Editing a minibinder against a nucleotidyltransferase domain protein

Target, a polymerase beta nucleotidyltransferase domain-containing protein from Candidatus Nitrosacidococcus: MLDIQHLQIKFSDGINYLKQNIPDLWSVYVFGSQATGDVWKESDIDLAVLASQPLEELYRYKLQEELIEIFKQEVDLVDLKTVSTVFCMEIINKGQRLFVADSELLDVEFFEDRVFVDYARLNEERAGILTDIYQRGNIY

Starting binder, 63 residues: MDKSEAKRRLRALKERGAPPEEIRDLIEAIEEAIRQADPETARVLAVVRLQAYFYLEARLEAQ

The predicted pose of the binder on its target:
Amino acid sequence: MLDIQHLQIKFSDGINYLKQNIPDLWSVYVFGSQATGDVWKESDIDLAVLASQPLEELYRYKLQEELIEIFKQEVDLVDLKTVSTVFCMEIINKGQRLFVADSELLDVEFFEDRVFVDYARLNEERAGILTDIYQRGNIY
Amino acid sequence: MDKSEAKRRLRALKERGAPPEEIRDLIEAIEEAIRQADPETARVLAVVRLQAYFYLEARLEAQ
Repeated sequence: MLDIQHLQIKFSDGINYLKQNIPDLWSVYVFGSQATGDVWKESDIDLAVLASQPLEELYRYKLQEELIEIFKQEVDLVDLKTVSTVFCMEIINKGQRLFVADSELLDVEFFEDRVFVDYARLNEERAGILTDIYQRGNIY
Repeated sequence: MDKSEAKRRLRALKERGAPPEEIRDLIEAIEEAIRQADPETARVLAVVRLQAYFYLEARLEAQ
């Protein structure tokens, strides 16, 4: 059970690398086993980035290879603008946001809000749950 | 409580891995704020309530 400060320290070299090499980087997340603390069973590092523009695939791969060199272990680097709403939801909901550019907080929050709302709309069971939540303790 | 405060509280709970009961307490606080709010404020608070609910659900699934 690692708090966010511990995770921020642990991944600081990678975060700094990403800040220096992604123009208009908005935010960085850790997800997967590193975020949940189950690291002895899965050694991979799972990082996600959100920037003003989607990353070109070859460039994302280059960044991933450099992160592997930085951490000396396997790294998966995900671009939130290029993956499904379901995957974005898993990363944002179950992961930890380790870095956000101060000037971009509103853009990041808008993106995250949109992912949650879109996820709920895609999921028929979740849509029914939203209706029940609004009926319970709402303006009703 | 406004949207910004609700999001700040949810983020703080996530950052320290708070127990599910604290997430439930935040949801209840947001629900009370929704009942006291004008319709526009209630709508934006409902988005934060949605996020808190999904986070609570994820935490309970991990048990």

The site was mostly helical. Binder helix 1 faced the target's acidic Glu109, Glu112 and Asp113 and a strand carrying Gln96 and Arg97, while helix 3 covered a hydrophobic patch around target Phe116, Val117 and Ala120. Every structure here, and every gain, loss or tie, was computed rather than measured.

Design 1 made the binder edits Arg16Leu, Leu50Phe and Glu57Phe. Arg16 had no lasting contact, while in helix 3 Leu50 lay against target Phe116 and Val117, and Glu57 paired with target Arg126. The design ranked far worse than the start. It could not be placed reliably, perhaps because of crowding at 50 or the missing salt bridge.

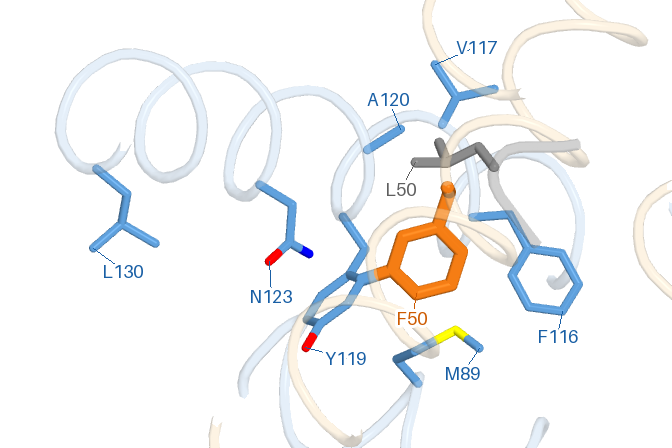
Leu50Phe near target Phe116 and Val117, with the old side chain gray, the new one orange and target residues blue. Here and below, any dashes link polar atoms that lie close in one sampled model; the description keeps to bonds found in a majority of the models.

Design 2 combined Lys7Met, Glu15Lys and Arg49Asp. In helix 1, Lys7 touched target Glu109 and paired with Asp113, and Glu15 met target Ile4. Arg49 had no steady partner. Predicted binding was much weaker. No dependable pose emerged, and removing a positive charge beside the acidic patch was only one possible cause.

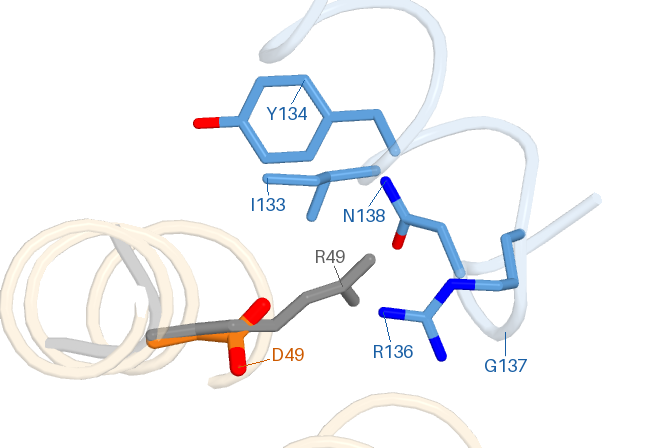
Arg49Asp with target Ile133, Tyr134 and Arg136.

Design 3 made Glu57Trp and Glu61Asp late in helix 3, where Glu57 bridged to target Arg126 and Glu61 grazed target Lys94. It came out behind in the prediction. Trp57 rested against Arg126 and Asp61 held no contact, suggesting that packing did not make up for the charge pair.

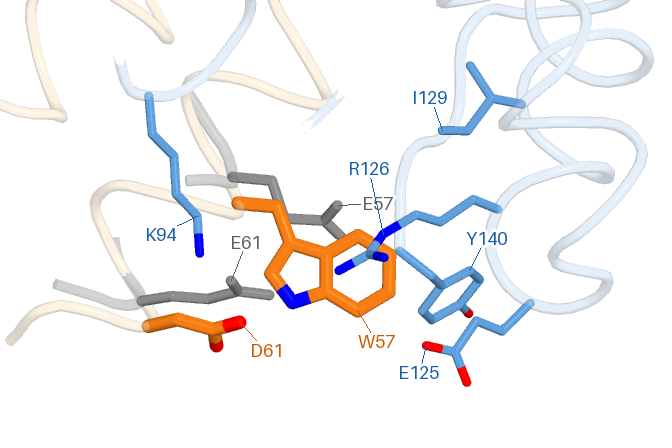
Glu57Trp and Glu61Asp with target Lys94 and Arg126.

Design 4 paired Ala46Val with Gln51Ser in helix 3. Ala46 had no stable contact, whereas Gln51 hydrogen-bonded to target Asp113 and leaned on Phe116. The pair was computed to be strongly unfavorable. The pose was uncertain, but serine may have been too short to do glutamine's two jobs.

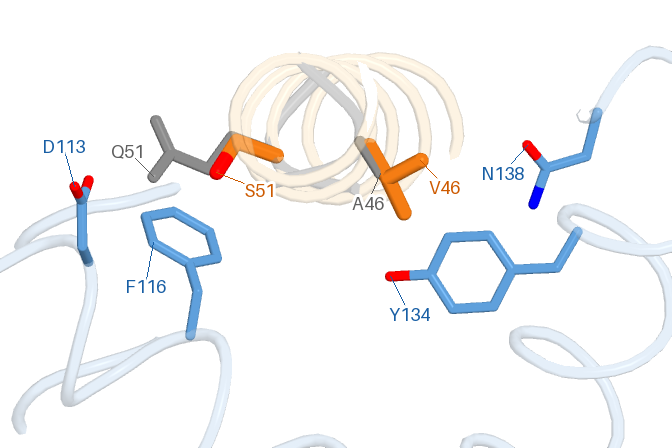
Gln51Ser and Ala46Val with target Asp113, Phe116 and Tyr134.

Design 5 made Arg11Tyr in helix 1. Arg11 formed a salt bridge with target Glu112 but also pressed against the like-charged target Arg97. The design ranked far better and became the running best. Tyr11 still lay on Arg97 and hydrogen-bonded to Glu112, so it probably removed repulsion while keeping both partners. Binder Lys7 also gained a salt bridge to Glu112, and binder Val47 reached target Val117.

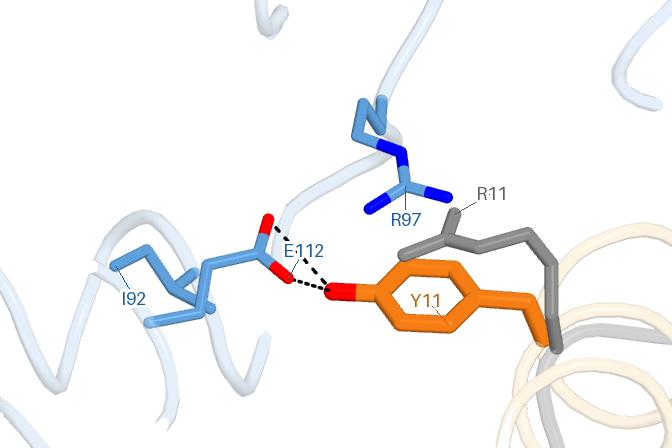
Arg11Tyr with target Arg97 and Glu112.

Design 6 applied Tyr11Glu, Lys14Trp and Gly17Ile. Tyr11 held target Arg97 and Glu112, Lys14 hydrogen-bonded to the target backbone at Ile92 and Asn93, and the loop residue Gly17 brushed target Met1. It fell far behind in the prediction, with no trustworthy pose. Glutamate may have repelled Glu112, and tryptophan may have fitted poorly against the backbone.

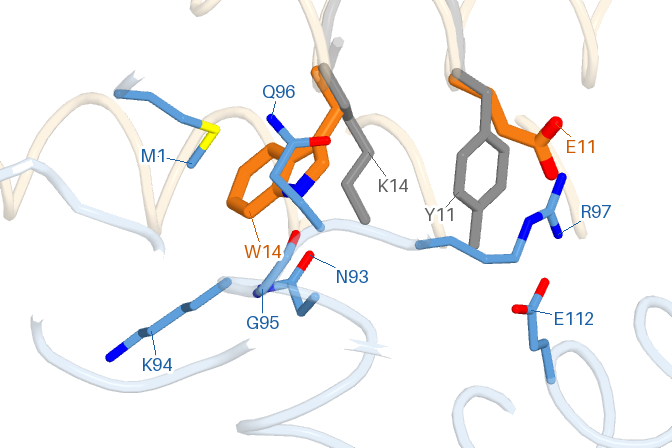
Lys14Trp and Tyr11Glu with target Asn93, Arg97 and Glu112.

Design 7 made Tyr11Gln, replacing the ring on target Arg97, and Leu50Met, where leucine touched target Phe116 and Ala120. It ranked worse. Met50 lay on target Phe116 and Val117, but Gln11 hardly reached Arg97, and neither it nor binder Lys7 bonded to target Glu112. Losing the tyrosine seemed the likelier cost.

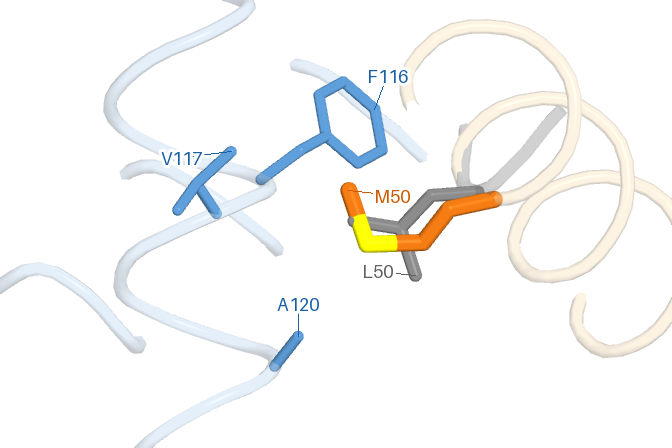
Leu50Met with target Phe116, Val117 and Ala120.

Design 8 combined Lys3Val, Lys7His and Arg43Trp. Both lysines paired with target Asp113, Lys7 also with Glu112, and Arg43 in helix 3 had no regular partner. It was predicted to bind more tightly, and all three edits were carried forward. The pose shifted: His7 touched target Glu109 and hydrogen-bonded to Asp113, Val3 made no steady contact, and Trp43 skimmed target Val117. Binder Tyr11 added packing on Glu112, while Lys14 lost its bond to target Asn93. The contacts did not clearly explain the gain, and no single edit could be credited.

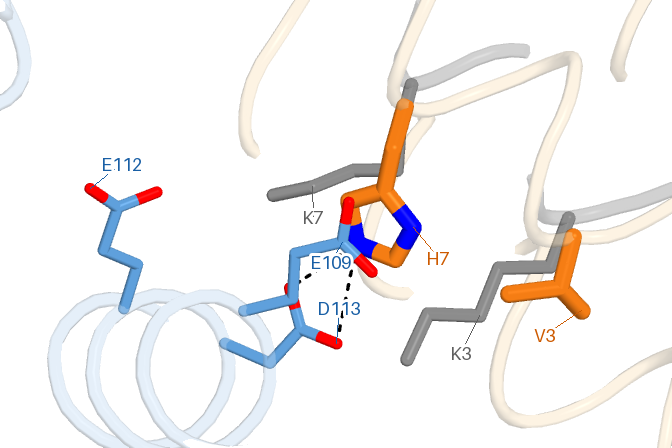
Lys7His and Lys3Val with target Glu109, Glu112 and Asp113.

Design 9 made Tyr11Val and Phe54Asn. Tyr11 covered target Arg97 and Glu112, and Phe54 in helix 3 sat against target Phe116 and Tyr119. The edits were computed to be highly unfavorable. No reliable pose remained, plausibly because both helices had lost a broad aromatic surface.

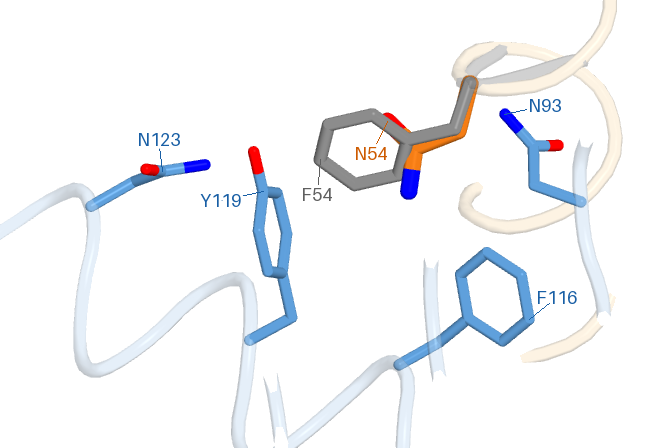
Phe54Asn with target Asn93, Phe116 and Tyr119.

Design 10 made Lys14His in helix 1, where lysine bonded to the backbone of target Ile92 and, through its own backbone, to Gln96. It ranked far worse. His14 bonded to the backbone of target Gly95 instead. Binder Tyr55 gained packing, but Tyr11 let go of target Glu112 and Phe54 of target Asn93. The shorter, stiffer side chain apparently disturbed how both helices sat.

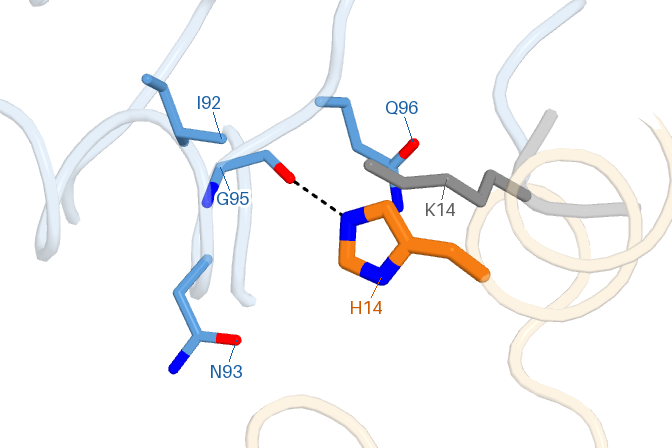
Lys14His with target Ile92, Gly95 and Gln96.

Design 11 combined His7Asp, Lys14Arg and Gln51Glu. His7 and Gln51 both hydrogen-bonded to target Asp113, and Lys14 to target Ile92 and Gln96. It was predicted to bind far more weakly. Its placement was unresolved, though two new carboxylates beside Asp113 would probably be repelled.

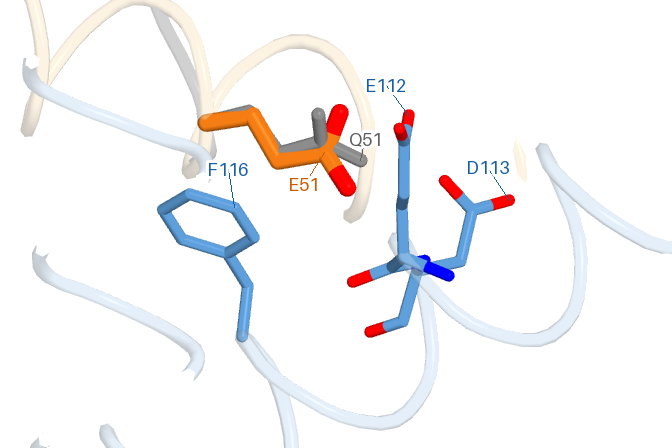
Gln51Glu with target Glu112, Asp113 and Phe116.

Design 12 made Phe54Tyr at the ring touching target Phe116 and Tyr119. The ranking was essentially unchanged, and the edit was not kept. Tyr54 retained both contacts and also met target Met89 and Arg126, so the hydroxyl seemed tolerated without adding much.

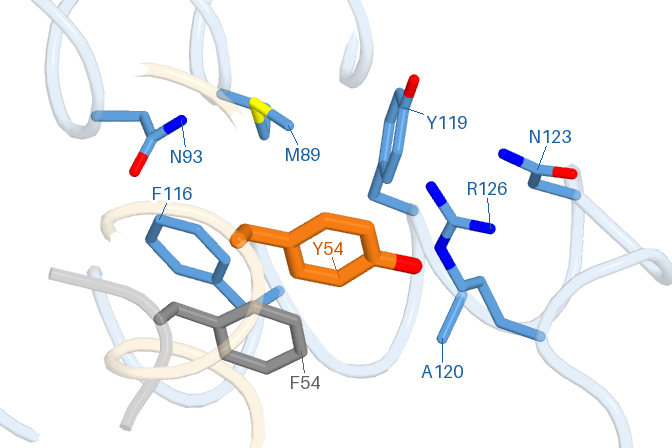
Phe54Tyr with target Met89, Phe116, Tyr119 and Arg126.

Design 13 applied His7Lys, Val44Lys and Val47Leu. His7 engaged target Glu109 and Asp113, Val44 grazed Asp113, and Val47 lay on Asp113 and target Val117. It came out far behind in the prediction. Lys7 formed salt bridges with both acids, Leu47 kept valine's partners, Lys44 found none, and binder Tyr11 lost its packing on target Glu112. These contacts did not account for so large a drop.

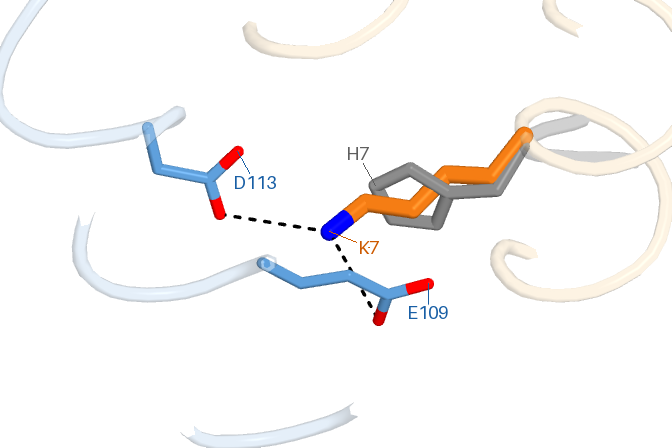
His7Lys with target Glu109 and Asp113.

Design 14 paired Lys14Arg with Glu15Ser. Lys14 bonded to target Ile92 and Gln96, and Glu15 held target Ile4 by packing and a backbone hydrogen bond. The design ranked better and became the running best. Ser15 preserved the Ile4 contacts, while Arg14 kept lysine's bonds and added others to the backbone and side chain of target Asn93. Binder Tyr11 traded target Glu112 for a bond to the Arg97 backbone. Arginine's extra hydrogen-bond donors may have helped, although the edit was not isolated. Its presence here pointed to the acids as the trouble in design 11.

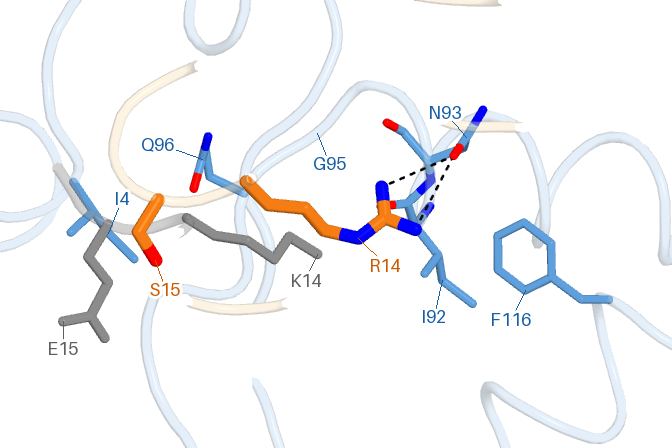
Lys14Arg and Glu15Ser with target Ile4, Ile92 and Asn93.

Design 15 made Glu31Tyr, Trp43Met and Phe54Glu. In the running best, Glu31 in helix 2 paired with target Arg136, Trp43 now lay on target Tyr134 and Asn138, and Phe54 nestled among target Met89, Phe116, Tyr119, Ala120 and Arg126. The set was computed to be very unfavorable. It gave no credible pose, and a charge in that largely hydrophobic pocket was a likely contributor.

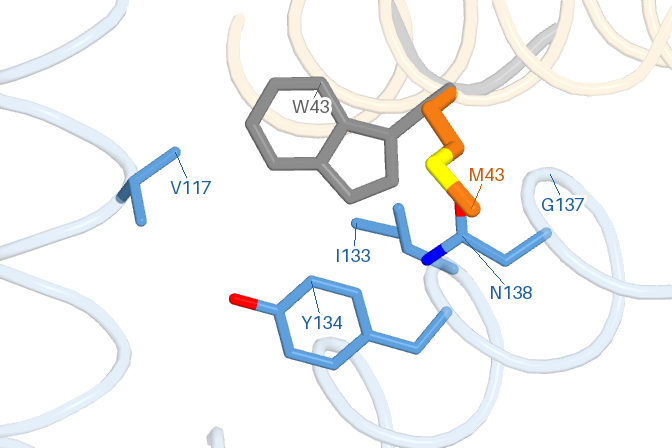
Trp43Met with target Tyr134 and Asn138.

Design 16 made Arg14Leu and Phe54Trp, replacing the arginine bonded to target Ile92 and Asn93 and the ring in that pocket. It ranked far worse and could not be positioned with confidence. A leucine side chain cannot donate hydrogen bonds, and tryptophan may have been too bulky.

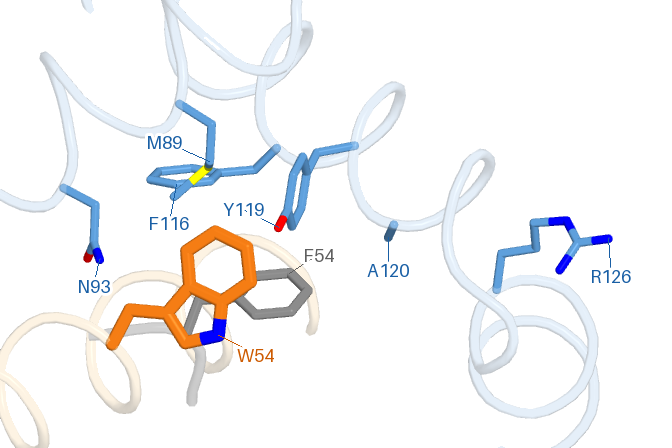
Phe54Trp with target Met89, Phe116 and Tyr119.

Design 17 made Leu50Met alone, where leucine now touched target Phe116, Ala120, Ile129 and Ile133. It came out about level in the prediction, and leucine stayed. Met50 kept those partners and added target Val117. This tolerance suggested that Tyr11Gln had caused the loss in design 7.

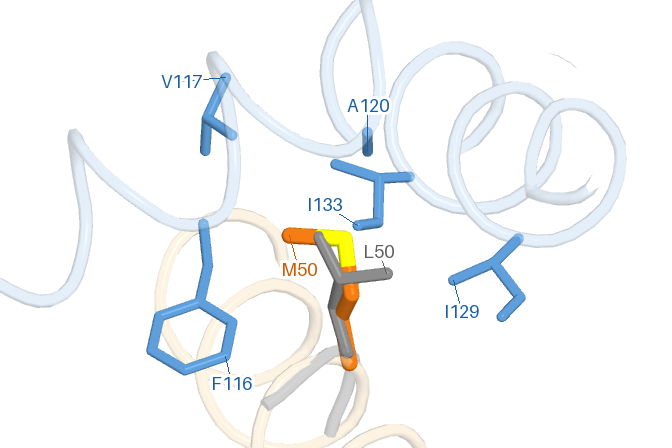
Leu50Met with target Phe116, Ile129 and Ile133.

Design 18 paired Gly17Ser with Val47Ala. Gly17 lightly touched target Met1, and Val47 rested on target Asp113 and Val117. Predicted binding hardly moved, and neither edit was kept. Ser17 brushed target Leu2 and Gln96, and Ala47 retained only Asp113. Binder Leu50 exchanged target Ile129 for Val117, perhaps compensating for the smaller side chain.

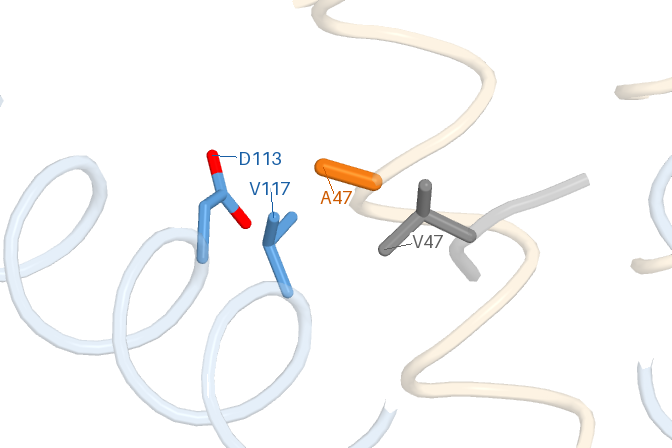
Val47Ala with target Asp113 and Val117.

Design 19 combined Tyr11Phe, Phe54Ile and Glu57Arg. Tyr11 lay on target Ile4 and Arg97 and bonded to the latter's backbone, Phe54 filled its pocket, and Glu57 paired with target Arg126. The design ranked far worse, without a dependable pose. The missing hydroxyl, the lost ring and a positive charge facing Arg126 could each have contributed.

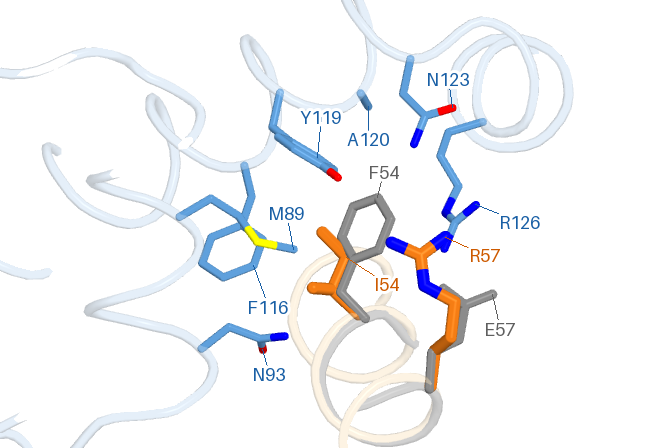
Phe54Ile and Glu57Arg with target Phe116, Tyr119 and Arg126.

The best overall was design 14, which ranked far better than the start and had a confidently predicted interface. It carried Lys3Val, Lys7His, Arg11Tyr, Lys14Arg, Glu15Ser and Arg43Trp.

Final binder: MDVSEAHRRLYALRSRGAPPEEIRDLIEAIEEAIRQADPETAWVLAVVRLQAYFYLEARLEAQ

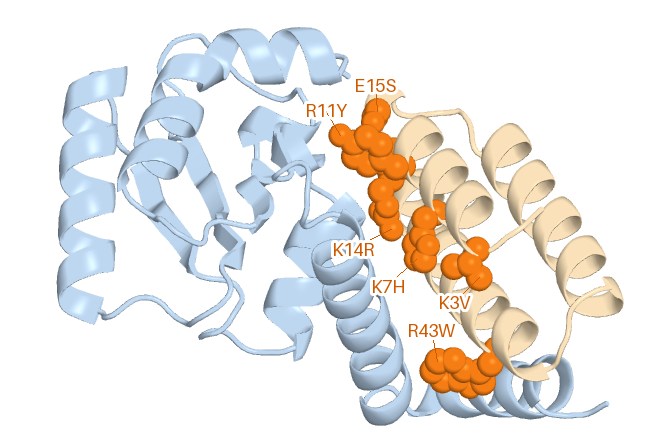
The whole final complex, with the target pale blue, the binder pale orange and side chains that differ from the start as orange spheres.

On binder helix 1, the predictions favored tyrosine at 11 against target Arg97, the only gain traced to a single edit. They also favored a long hydrogen-bond donor at 14, such as arginine reaching target Ile92 and Asn93. Histidine at 7 and, on helix 3, glutamine at 51 served as hydrogen-bond partners for target Asp113, though the evidence for both came from combined edits.

Elsewhere on helix 3, the predictions favored phenylalanine or tyrosine at 54 and leucine or methionine at 50 over the target's Phe116 patch, with glutamate at 57 facing target Arg126. Position 47 tolerated alanine, and Trp43 extended the interface to target Tyr134, its own contribution unknown. Arginine at 11 and histidine at 14 were disfavored on their own. Judging from combined edits, the predictions also argued against acids near target Glu112 and Asp113, a positive charge opposite target Arg126, and removing the aromatic rings at binder positions 11 and 54.